# Antibody Fv mutations against thiazole synthase

The target is thiazole synthase from Alphaproteobacteria.

Target sequence: MTQDPGKGVMINGEHRRVAEGTSIAQMIADIGLDPAKVAVERNLEIVPRSTFGEVMVEDGDEFEIVHFVGGG

Starting Fv, numbered sequentially along each chain: VH: EVQLVQSGAEVKKPGSSVKVSCKASGYTSTKFVMNWVRQAPGQGLEWMGEINTYKDETFYAQKFQGRVTITADKSTSTAYMELSSLRSEDTAVYYCARKDGEKPSLGGLHYWGQGTTVTVSS VL: DIQMTQSPSSLSASVGDRVTITCRISENNDSLVAWYQQKPGKAPKLLIYANTFLADGVPSRFSGSGSGTDFTLTISSLQPEDFATYYCQHVLNHPRTFGQGTKLEIK

Folding the sequences together gives this model.
């Protein structure tokens, strides 16, 4: 059986595994959030929303994801 | 609780350099982003630059490019800001500041050092 | 470098007033702004992060709003301890430029 090479990451303090070659946009969608409605901090650095499809998840990444809600 | 303690006040002559330290305590991570912000007497806050120790990346405001060097020692949780070729206009309070490591701050600077006064006089 | 322009530069108000301070960014780039309060002789204190989120321990009379290039900080009912200088900061990209500040004084 081949090993799954996936990436181990932290998302809002919880450990998760994501498939190799996963973009931040794919990761956000996989956890059930709309990429257009979140802000992401990766390793203490804000990721511009326009780059979510280009930035790949790497092993050991630490993400903080905040969902913007409409109306207060 | 995170505390940032900066080195003491300095009096410098024009043309010299100053190196201010900022030591973090009360937390466990060796990875951080440290910002440096200065404030001249009676003036506003001025962002100078930052270091992100995840990838040893530094970024500087254009105004300070070539005169400022920001470094860090992860083993002691200490960051340093060195400003060279000092002029009287560099007289200011220099702050270090960082994000909250436990909660999303999305670039907000939750913790600030006490400030280091640097006076440049002939 | 990104420029942040606050208005007004200074403001006189009375306890109980509703106060609004605005901050305009020179370029639209996903629009993440932080707001700070600073009292004389003290380091700044974070009030609002990511445009609208209240930092821990900040009273609910403070709120943030805005998108695109225009952002506001609002104090719904001014208290004596709110007389201070307020700064916005661009936080999405580098440089992390501060606005020039708004000094809020008692009338």
């Amino acid at each position: 059986m081949t090993q799954d090479p996936g990436k181990g990451v932290m998302i809002n303090g919880e450990h998760r595994r994501v498939a190799e070659g996963t973009s931040i946009a794919q990761m956000i969608a996989d956890i059930g959030l709309d990429p257009a409605k979140v802000a992401v901090e990766r390793n203490l650095e804000i990721v511009p929303r326009s780059t979510f499809g280009e930035v790949m998840v790497e092993d050991g990444d630490e993400f903080e994801i905040v969902h913007f809600v409409g109306g207060g | 609780e995170v505390q940032l303690v900066q080195s003491g006040a300095e009096v410098k002559k024009p043309g010299s350099s100053v190196k201010v330290s900022c030591k973090a305590s009360g937390y466990t991570s060796t990875k951080f982003v440290m910002n440096w912000v200065r404030q001249a007497p009676g003036q506003g806050l001025e962002w100078m630059g930052e270091i992100n120790t995840y990838k040893d990346e530094t970024f500087y405001a254009q105004k300070f490019q070539g005169r400022v060097t920001i470094t860090a020692d992860k083993s002691t949780s200490t960051a340093y800001m060195e400003l060279s070729s000092l002029r009287s206009e560099d007289t200011a309070v220099y702050y270090c500041a960082r994000k909250d490591g436990e909660k999303p701050s999305l670039g907000g600077l939750h913790y600030w050092g006490q400030g280091t006064t640097v006076t440049v006089s002939s | 470098d990104i420029q942040m322009t606050q208005s007004p530069s200074s403001l006189s108000a009375s306890v109980g007033d509703r106060v609004t301070i605005t901050c305009r960014i020179s370029e639209n780039n996903d629009s993440l702004v932080a707001w700070y309060q600073q009292k004389p002789g003290k380091a700044p204190k974070l009030l609002i992060y990511a445009n609208t989120f209240l930092a821990d321990g900040v009273p609910s009379r403070f709120s943030g709003s805005g998108s695109g290039t225009d952002f506001t900080l609002t104090i719904s009912s001014l208290q004596p301890e709110d007389f201070a200088t307020y700064y916005c900061q661009h936080v999405l990209n580098h440089p992390r430029t501060f606005g020039q500040g708004t000094k809020l004084e008692i009338k």

All structures here are modeled, and every binding effect is a prediction from them rather than a measurement.

## Design 1

Heavy K55Q leaves predicted binding essentially unchanged. In CDR-H2, Lys55 sits near the like-charged target Arg42, while neutral glutamine only grazes target Asn43. Removing that possible repulsion brings no evident benefit, and the starting Fv remains the parent sequence.

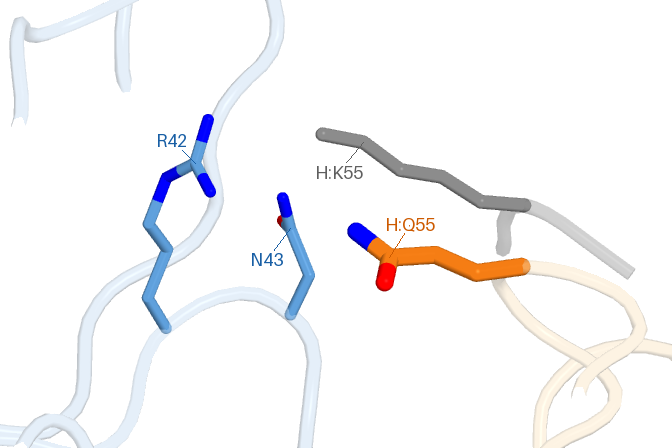
Heavy K55Q near target Arg42 and Asn43, with the old side chain gray, the new one orange and target residues blue. In every panel, a dashed line is a polar contact in that particular model; the text goes by what most predictions agree on, which may be fewer bonds.

## Design 2

Light F53L makes no real difference in the prediction. The CDR-L2 phenylalanine rests against target Val66 and Phe68, whereas the smaller leucine just brushes Val66 and Val69. Light Leu32 replaces light Ala50 against target Phe68, perhaps compensating. The mutation is not kept.

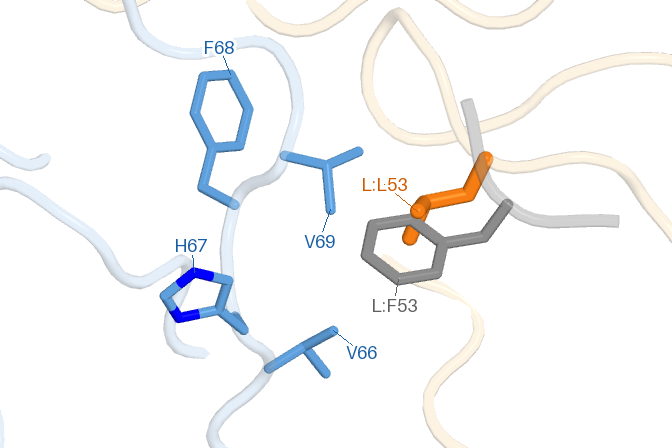
Light F53L with target Val66, His67, Phe68 and Val69.

## Design 3

Heavy P104K comes out ahead in the prediction. Like proline, this CDR-H3 lysine lies against Glu64 and Val66 on a target strand, and light Leu32 now reaches target Ala39. Lysine plausibly suits the spot by offering hydrocarbon to the valine and positive charge near the glutamate, although no salt bridge appears. This becomes the parent sequence.

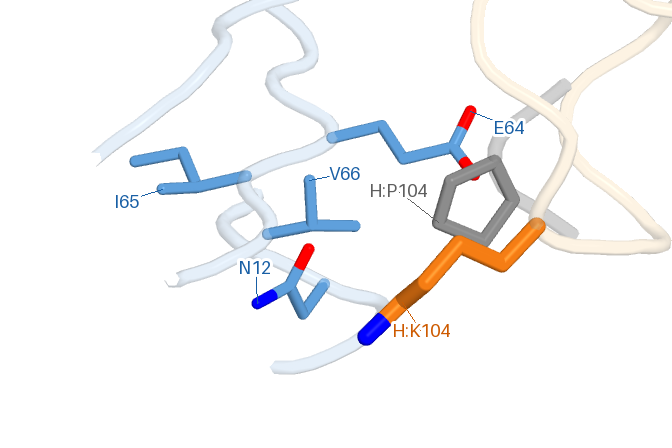
Heavy P104K with target Asn12, Glu64, Ile65 and Val66.

## Design 4

Heavy K104P/light F53W is computed to be unfavorable. Proline still meets target Glu64 and Val66 but gives up the charge, and tryptophan keeps target Val66 while losing Phe68. The reversion probably undoes the previous gain, leaving the tryptophan's share unclear. Both are dropped.

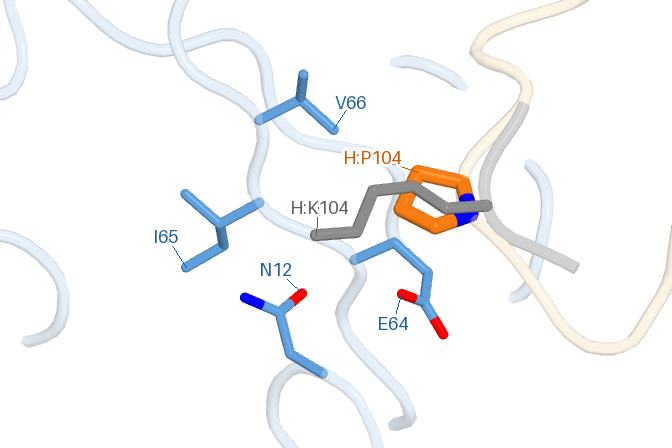
Heavy K104P with target Asn12, Glu64, Ile65 and Val66.

## Design 5

Predicted binding is reduced by heavy K31F/V33T, so neither is kept. At CDR-H1 position 31, phenylalanine only skims target Leu44, as lysine does. Thr33 retains valine's contact with that leucine but brings a hydroxyl to a nonpolar partner. That mismatch, or the charge lost at 31, could be responsible.

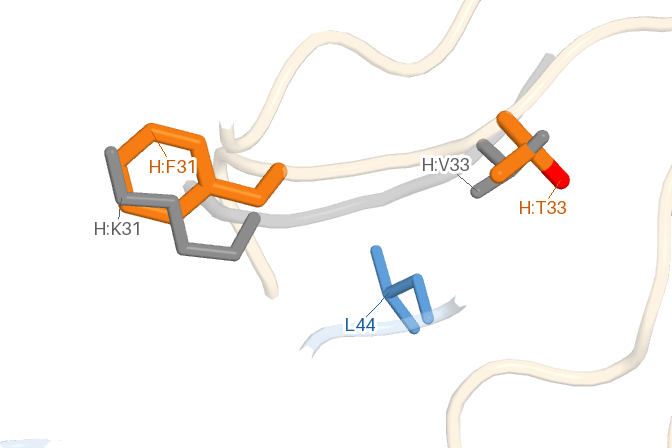
Heavy K31F/V33T beside target Leu44.

## Design 6

The calculation favors heavy Y54F/light S31Y. In CDR-H2, phenylalanine preserves tyrosine's contact with target loop residues Asn43 and Leu44, and lies against target Glu62 instead of hydrogen-bonding to it. Heavy Lys31 now forms a salt bridge with Glu62, and heavy Lys55 with target Glu45.

Light position 31, in CDR-L1, makes no lasting contact as either residue. Losing the heavy-chain hydroxyl may free Glu62 for a charged partner, but neither mutation is tested alone. Both enter the parent sequence.

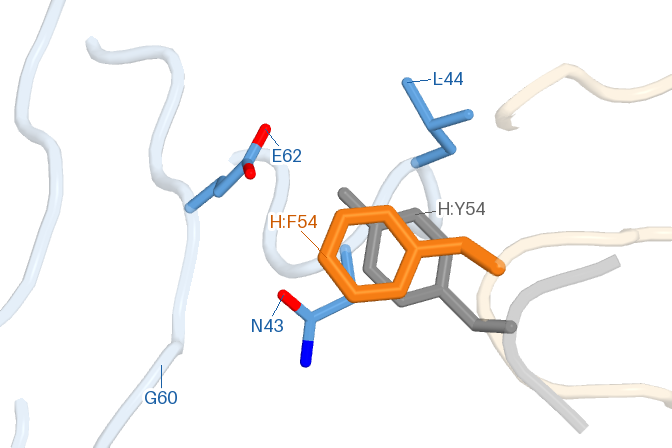
Heavy Y54F with target Asn43, Leu44, Gly60 and Glu62.

## Design 7

Heavy G101V/light F53W falls far behind in the prediction and is discarded. In CDR-H3, Gly101 grazes target Leu44, while valine has no stable contact. Tryptophan trades target Phe68 for Val69 and a hydrogen bond to the His67 backbone, and heavy Leu106 loses target Ile46. The added bulk may unsettle the loops, with either mutation potentially at fault.

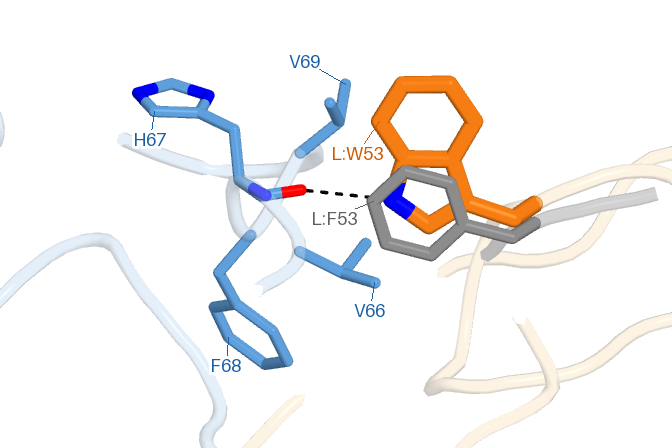
Light F53W with target Val66, His67, Phe68 and Val69.

## Design 8

Heavy K55S/K104H is disfavored by the calculation. Short Ser55 loses lysine's contact with target Asn43 and its salt bridge to Glu45. His104 hydrogen-bonds to target Glu64 but leaves Val66. Reduced reach and positive charge may matter at either position, and both lysines stay.

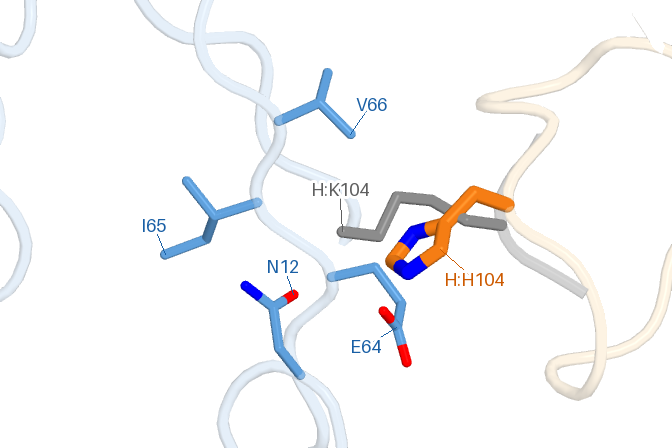
Heavy K104H with target Asn12, Glu64, Ile65 and Val66.

## Design 9

With heavy K99T, predicted binding is reduced. Lys99 in CDR-H3 forms salt bridges with the target's strand residues Glu41 and Glu64, and short, neutral threonine reaches neither. Backbone hydrogen bonds from heavy Ser105 to Glu64 and heavy Gly107 to Glu41 also vanish, though heavy Leu106 gains one to Glu41. Lys99 appears to anchor the loop and is retained.

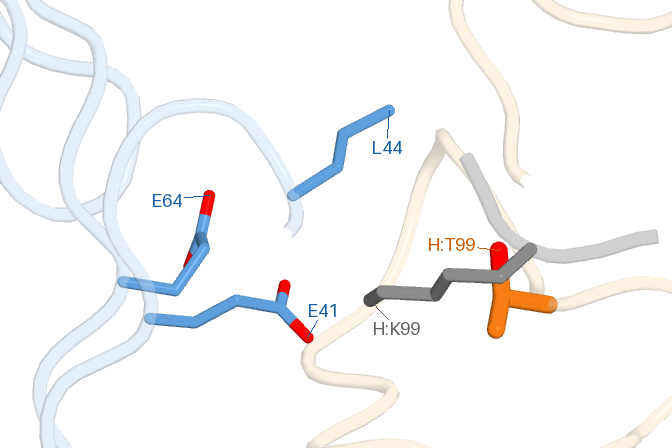
Heavy K99T with target Glu41, Leu44 and Glu64.

## Design 10

Heavy F54G/light F53N is computed to be strongly unfavorable. Glycine abandons target Asn43, Leu44 and Glu62, and the neighboring bonds from heavy Lys31 and Asn52 disappear. Asparagine leaves target Phe68 and only brushes Val66 and His67. Lost aromatic surface is the likely cause, though the blame cannot be divided. Both phenylalanines stay.

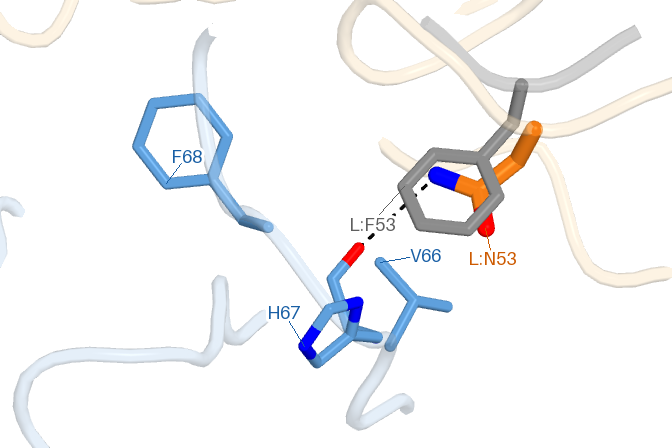
Light F53N with target Val66, His67 and Phe68.

## Design 11

Heavy K55R/K104Y comes out behind in the prediction and is set aside. Arginine touches target Asn43 and Glu45, but lacks lysine's salt bridge and approaches the positive target Arg42. Tyrosine keeps target Glu64 and exchanges Val66 for Asn12. Poorer charge matching at either site could explain the result.

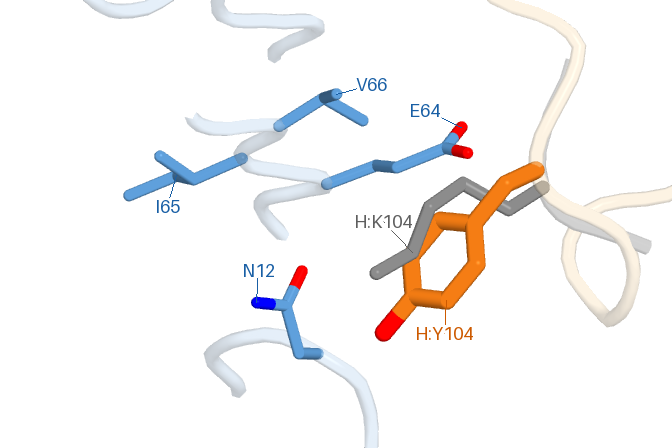
Heavy K104Y with target Asn12, Glu64, Ile65 and Val66.

## Design 12

Light L32Q reduces predicted binding. The CDR-L1 leucine nestles against target Ala39 and Ile46, which glutamine hardly reaches. A polar amide seems a poor match for this hydrophobic patch, and leucine is kept.

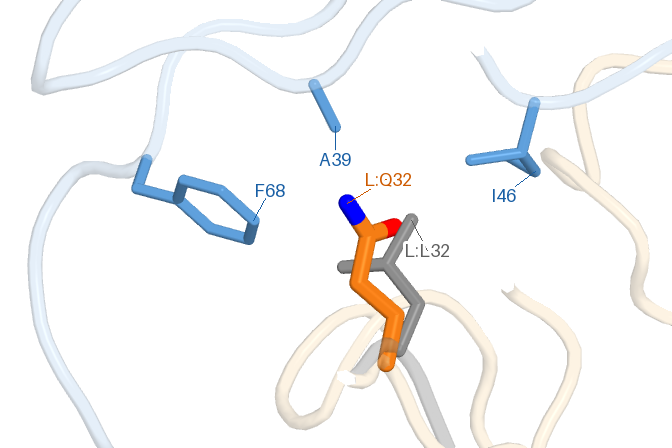
Light L32Q with target Ala39, Ile46 and Phe68.

## Design 13

The calculation strongly disfavors heavy F32L. Both side chains at this CDR-H1 position merely graze target Leu44, so direct contacts do not explain the loss. Heavy Phe54 loses Leu44 and heavy Leu106 loses target Glu64, suggesting that Phe32 supports the neighboring loops. It stays.

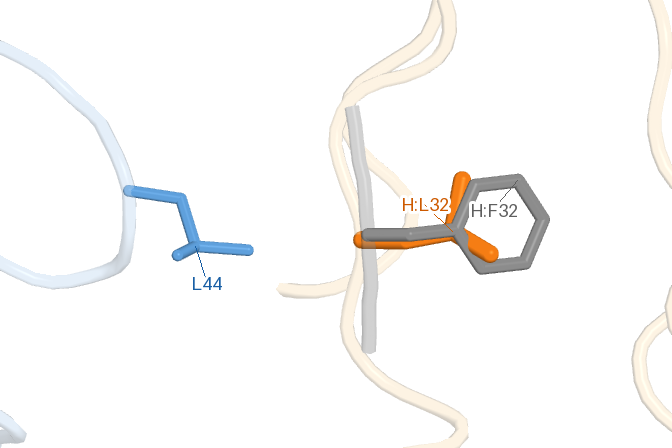
Heavy F32L beside target Leu44.

## Design 14

Predicted binding is about the same with light L92T. In CDR-L3, leucine contacts target Pro48, whereas threonine contacts Ile46 on the same loop. Heavy Lys99, Ser105 and Leu106 lose their interactions with target Glu64 at no apparent net cost. The parent sequence is unchanged.

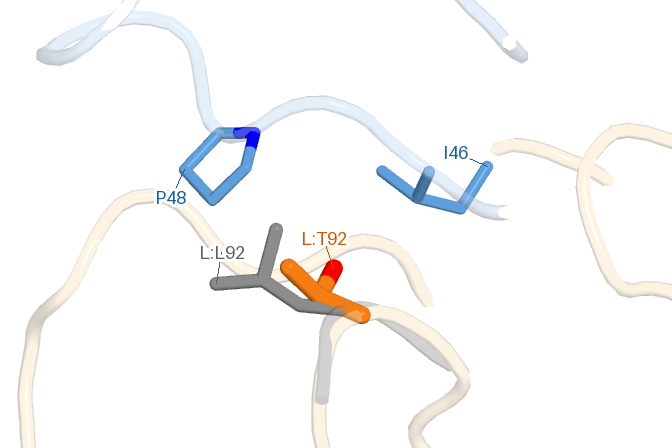
Light L92T with target Ile46 and Pro48.

## Design 15

Heavy F54N/K104G ends up far behind in the prediction. Asn54 loses target Leu44 and Glu62 and scarcely meets Asn43. Gly104 loses target Val66 and only skims Glu64. Stripping surface from CDR-H2 and CDR-H3 together probably explains the large drop, and neither mutation is carried forward.

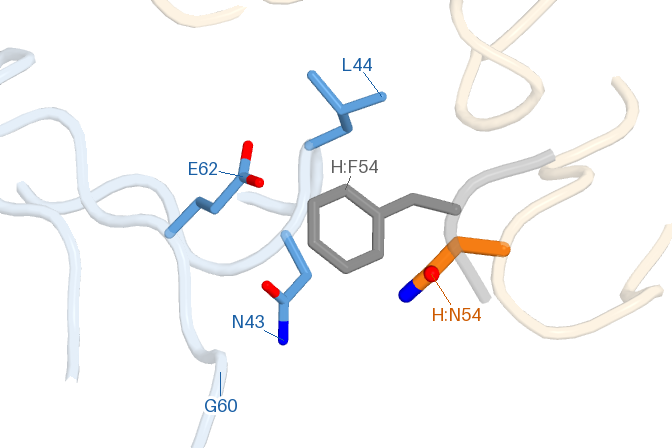
Heavy F54N with target Asn43, Leu44, Gly60 and Glu62.

## Design 16

Predicted binding is improved by heavy K55I/light L92T. Isoleucine gives up lysine's contact with target Asn43 and its salt bridge, instead lying against target Glu45, which gains a hydrogen bond from heavy Asn52. Thr92 now touches target Ile46 as well as Pro48.

Since L92T alone is neutral in the same background, the gain likely comes from Ile55 or the combination. Isoleucine may cover the hydrocarbon part of Glu45 while leaving its carboxylate to other partners. Both join the parent sequence.

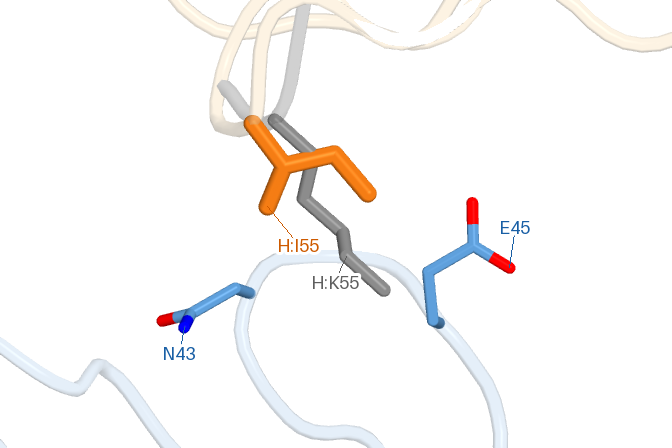
Heavy K55I with target Asn43 and Glu45.

## Design 17

Heavy G101V, now on its own, is computed to be unfavorable. Valine sits against target Leu44, where glycine only brushes Leu44 and Glu64, but heavy Leu106 loses target Ala39. CDR-H3 may need glycine's small size or backbone freedom more than the added contact. Glycine remains.

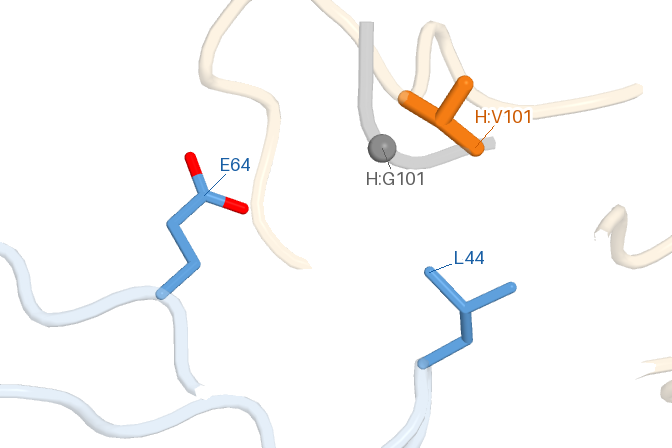
Heavy G101V with target Leu44 and Glu64.

## Design 18

Light T52V leaves predicted binding effectively level. In CDR-L2, valine turns threonine's glancing contact with target Phe68 into a closer one, while heavy Leu106 loses target Ala39. These effects may cancel, and the mutation is not adopted.

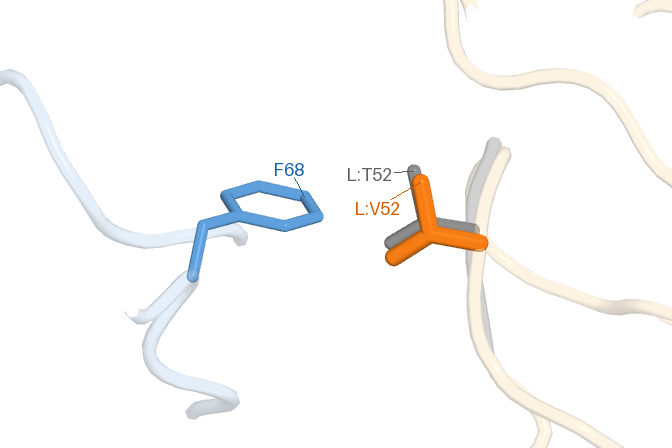
Light T52V beside target Phe68.

## The resulting Fv

Design 16 is the best overall, carrying heavy Y54F/K55I/P104K and light S31Y/L92T. It comes out far ahead of the start in the prediction, with moderate confidence in the modeled interface.

Final sequence: VH: EVQLVQSGAEVKKPGSSVKVSCKASGYTSTKFVMNWVRQAPGQGLEWMGEINTFIDETFYAQKFQGRVTITADKSTSTAYMELSSLRSEDTAVYYCARKDGEKKSLGGLHYWGQGTTVTVSS VL: DIQMTQSPSSLSASVGDRVTITCRISENNDYLVAWYQQKPGKAPKLLIYANTFLADGVPSRFSGSGSGTDFTLTISSLQPEDFATYYCQHVTNHPRTFGQGTKLEIK

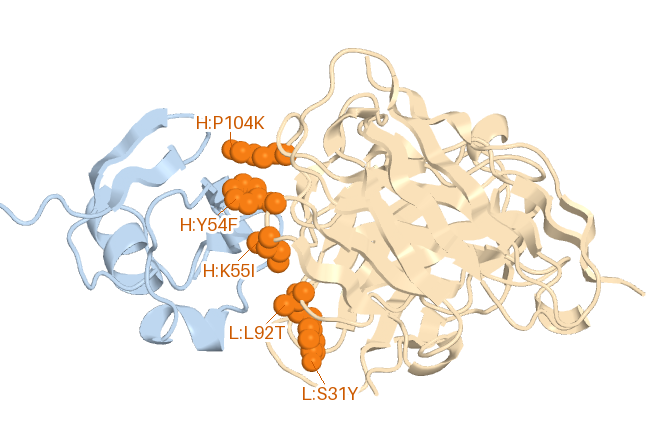
The final complex, with the target pale blue, the Fv pale orange and side chains that differ from the start as orange spheres.

## What the target wants

The predictions favor lysines facing the target's acidic strand residues: heavy Lys99 bridging Glu41 and Glu64, heavy Lys31 pairing with Glu62, and heavy Lys104 lying along Val66. Target Glu45 is met by nonpolar heavy Ile55 together with polar partners, heavy Asn52 and light Arg96.

Elsewhere, the favored design relies on hydrophobic side chains. Heavy Phe54 and Val33 cover target Leu44, while heavy Leu106 and light Leu32 share target Ala39 and Ile46. Light Phe53 meets target Val66 and Phe68, though leucine is tolerated there, and light position 92 accepts leucine or threonine.

The calculation argues against threonine at heavy 99, glutamine at light 32 and, from paired mutations only, small residues at heavy 54 or tryptophan at light 53. It also favors preserving heavy Phe32 and Gly101, which hardly contact the target but may shape the loops that do.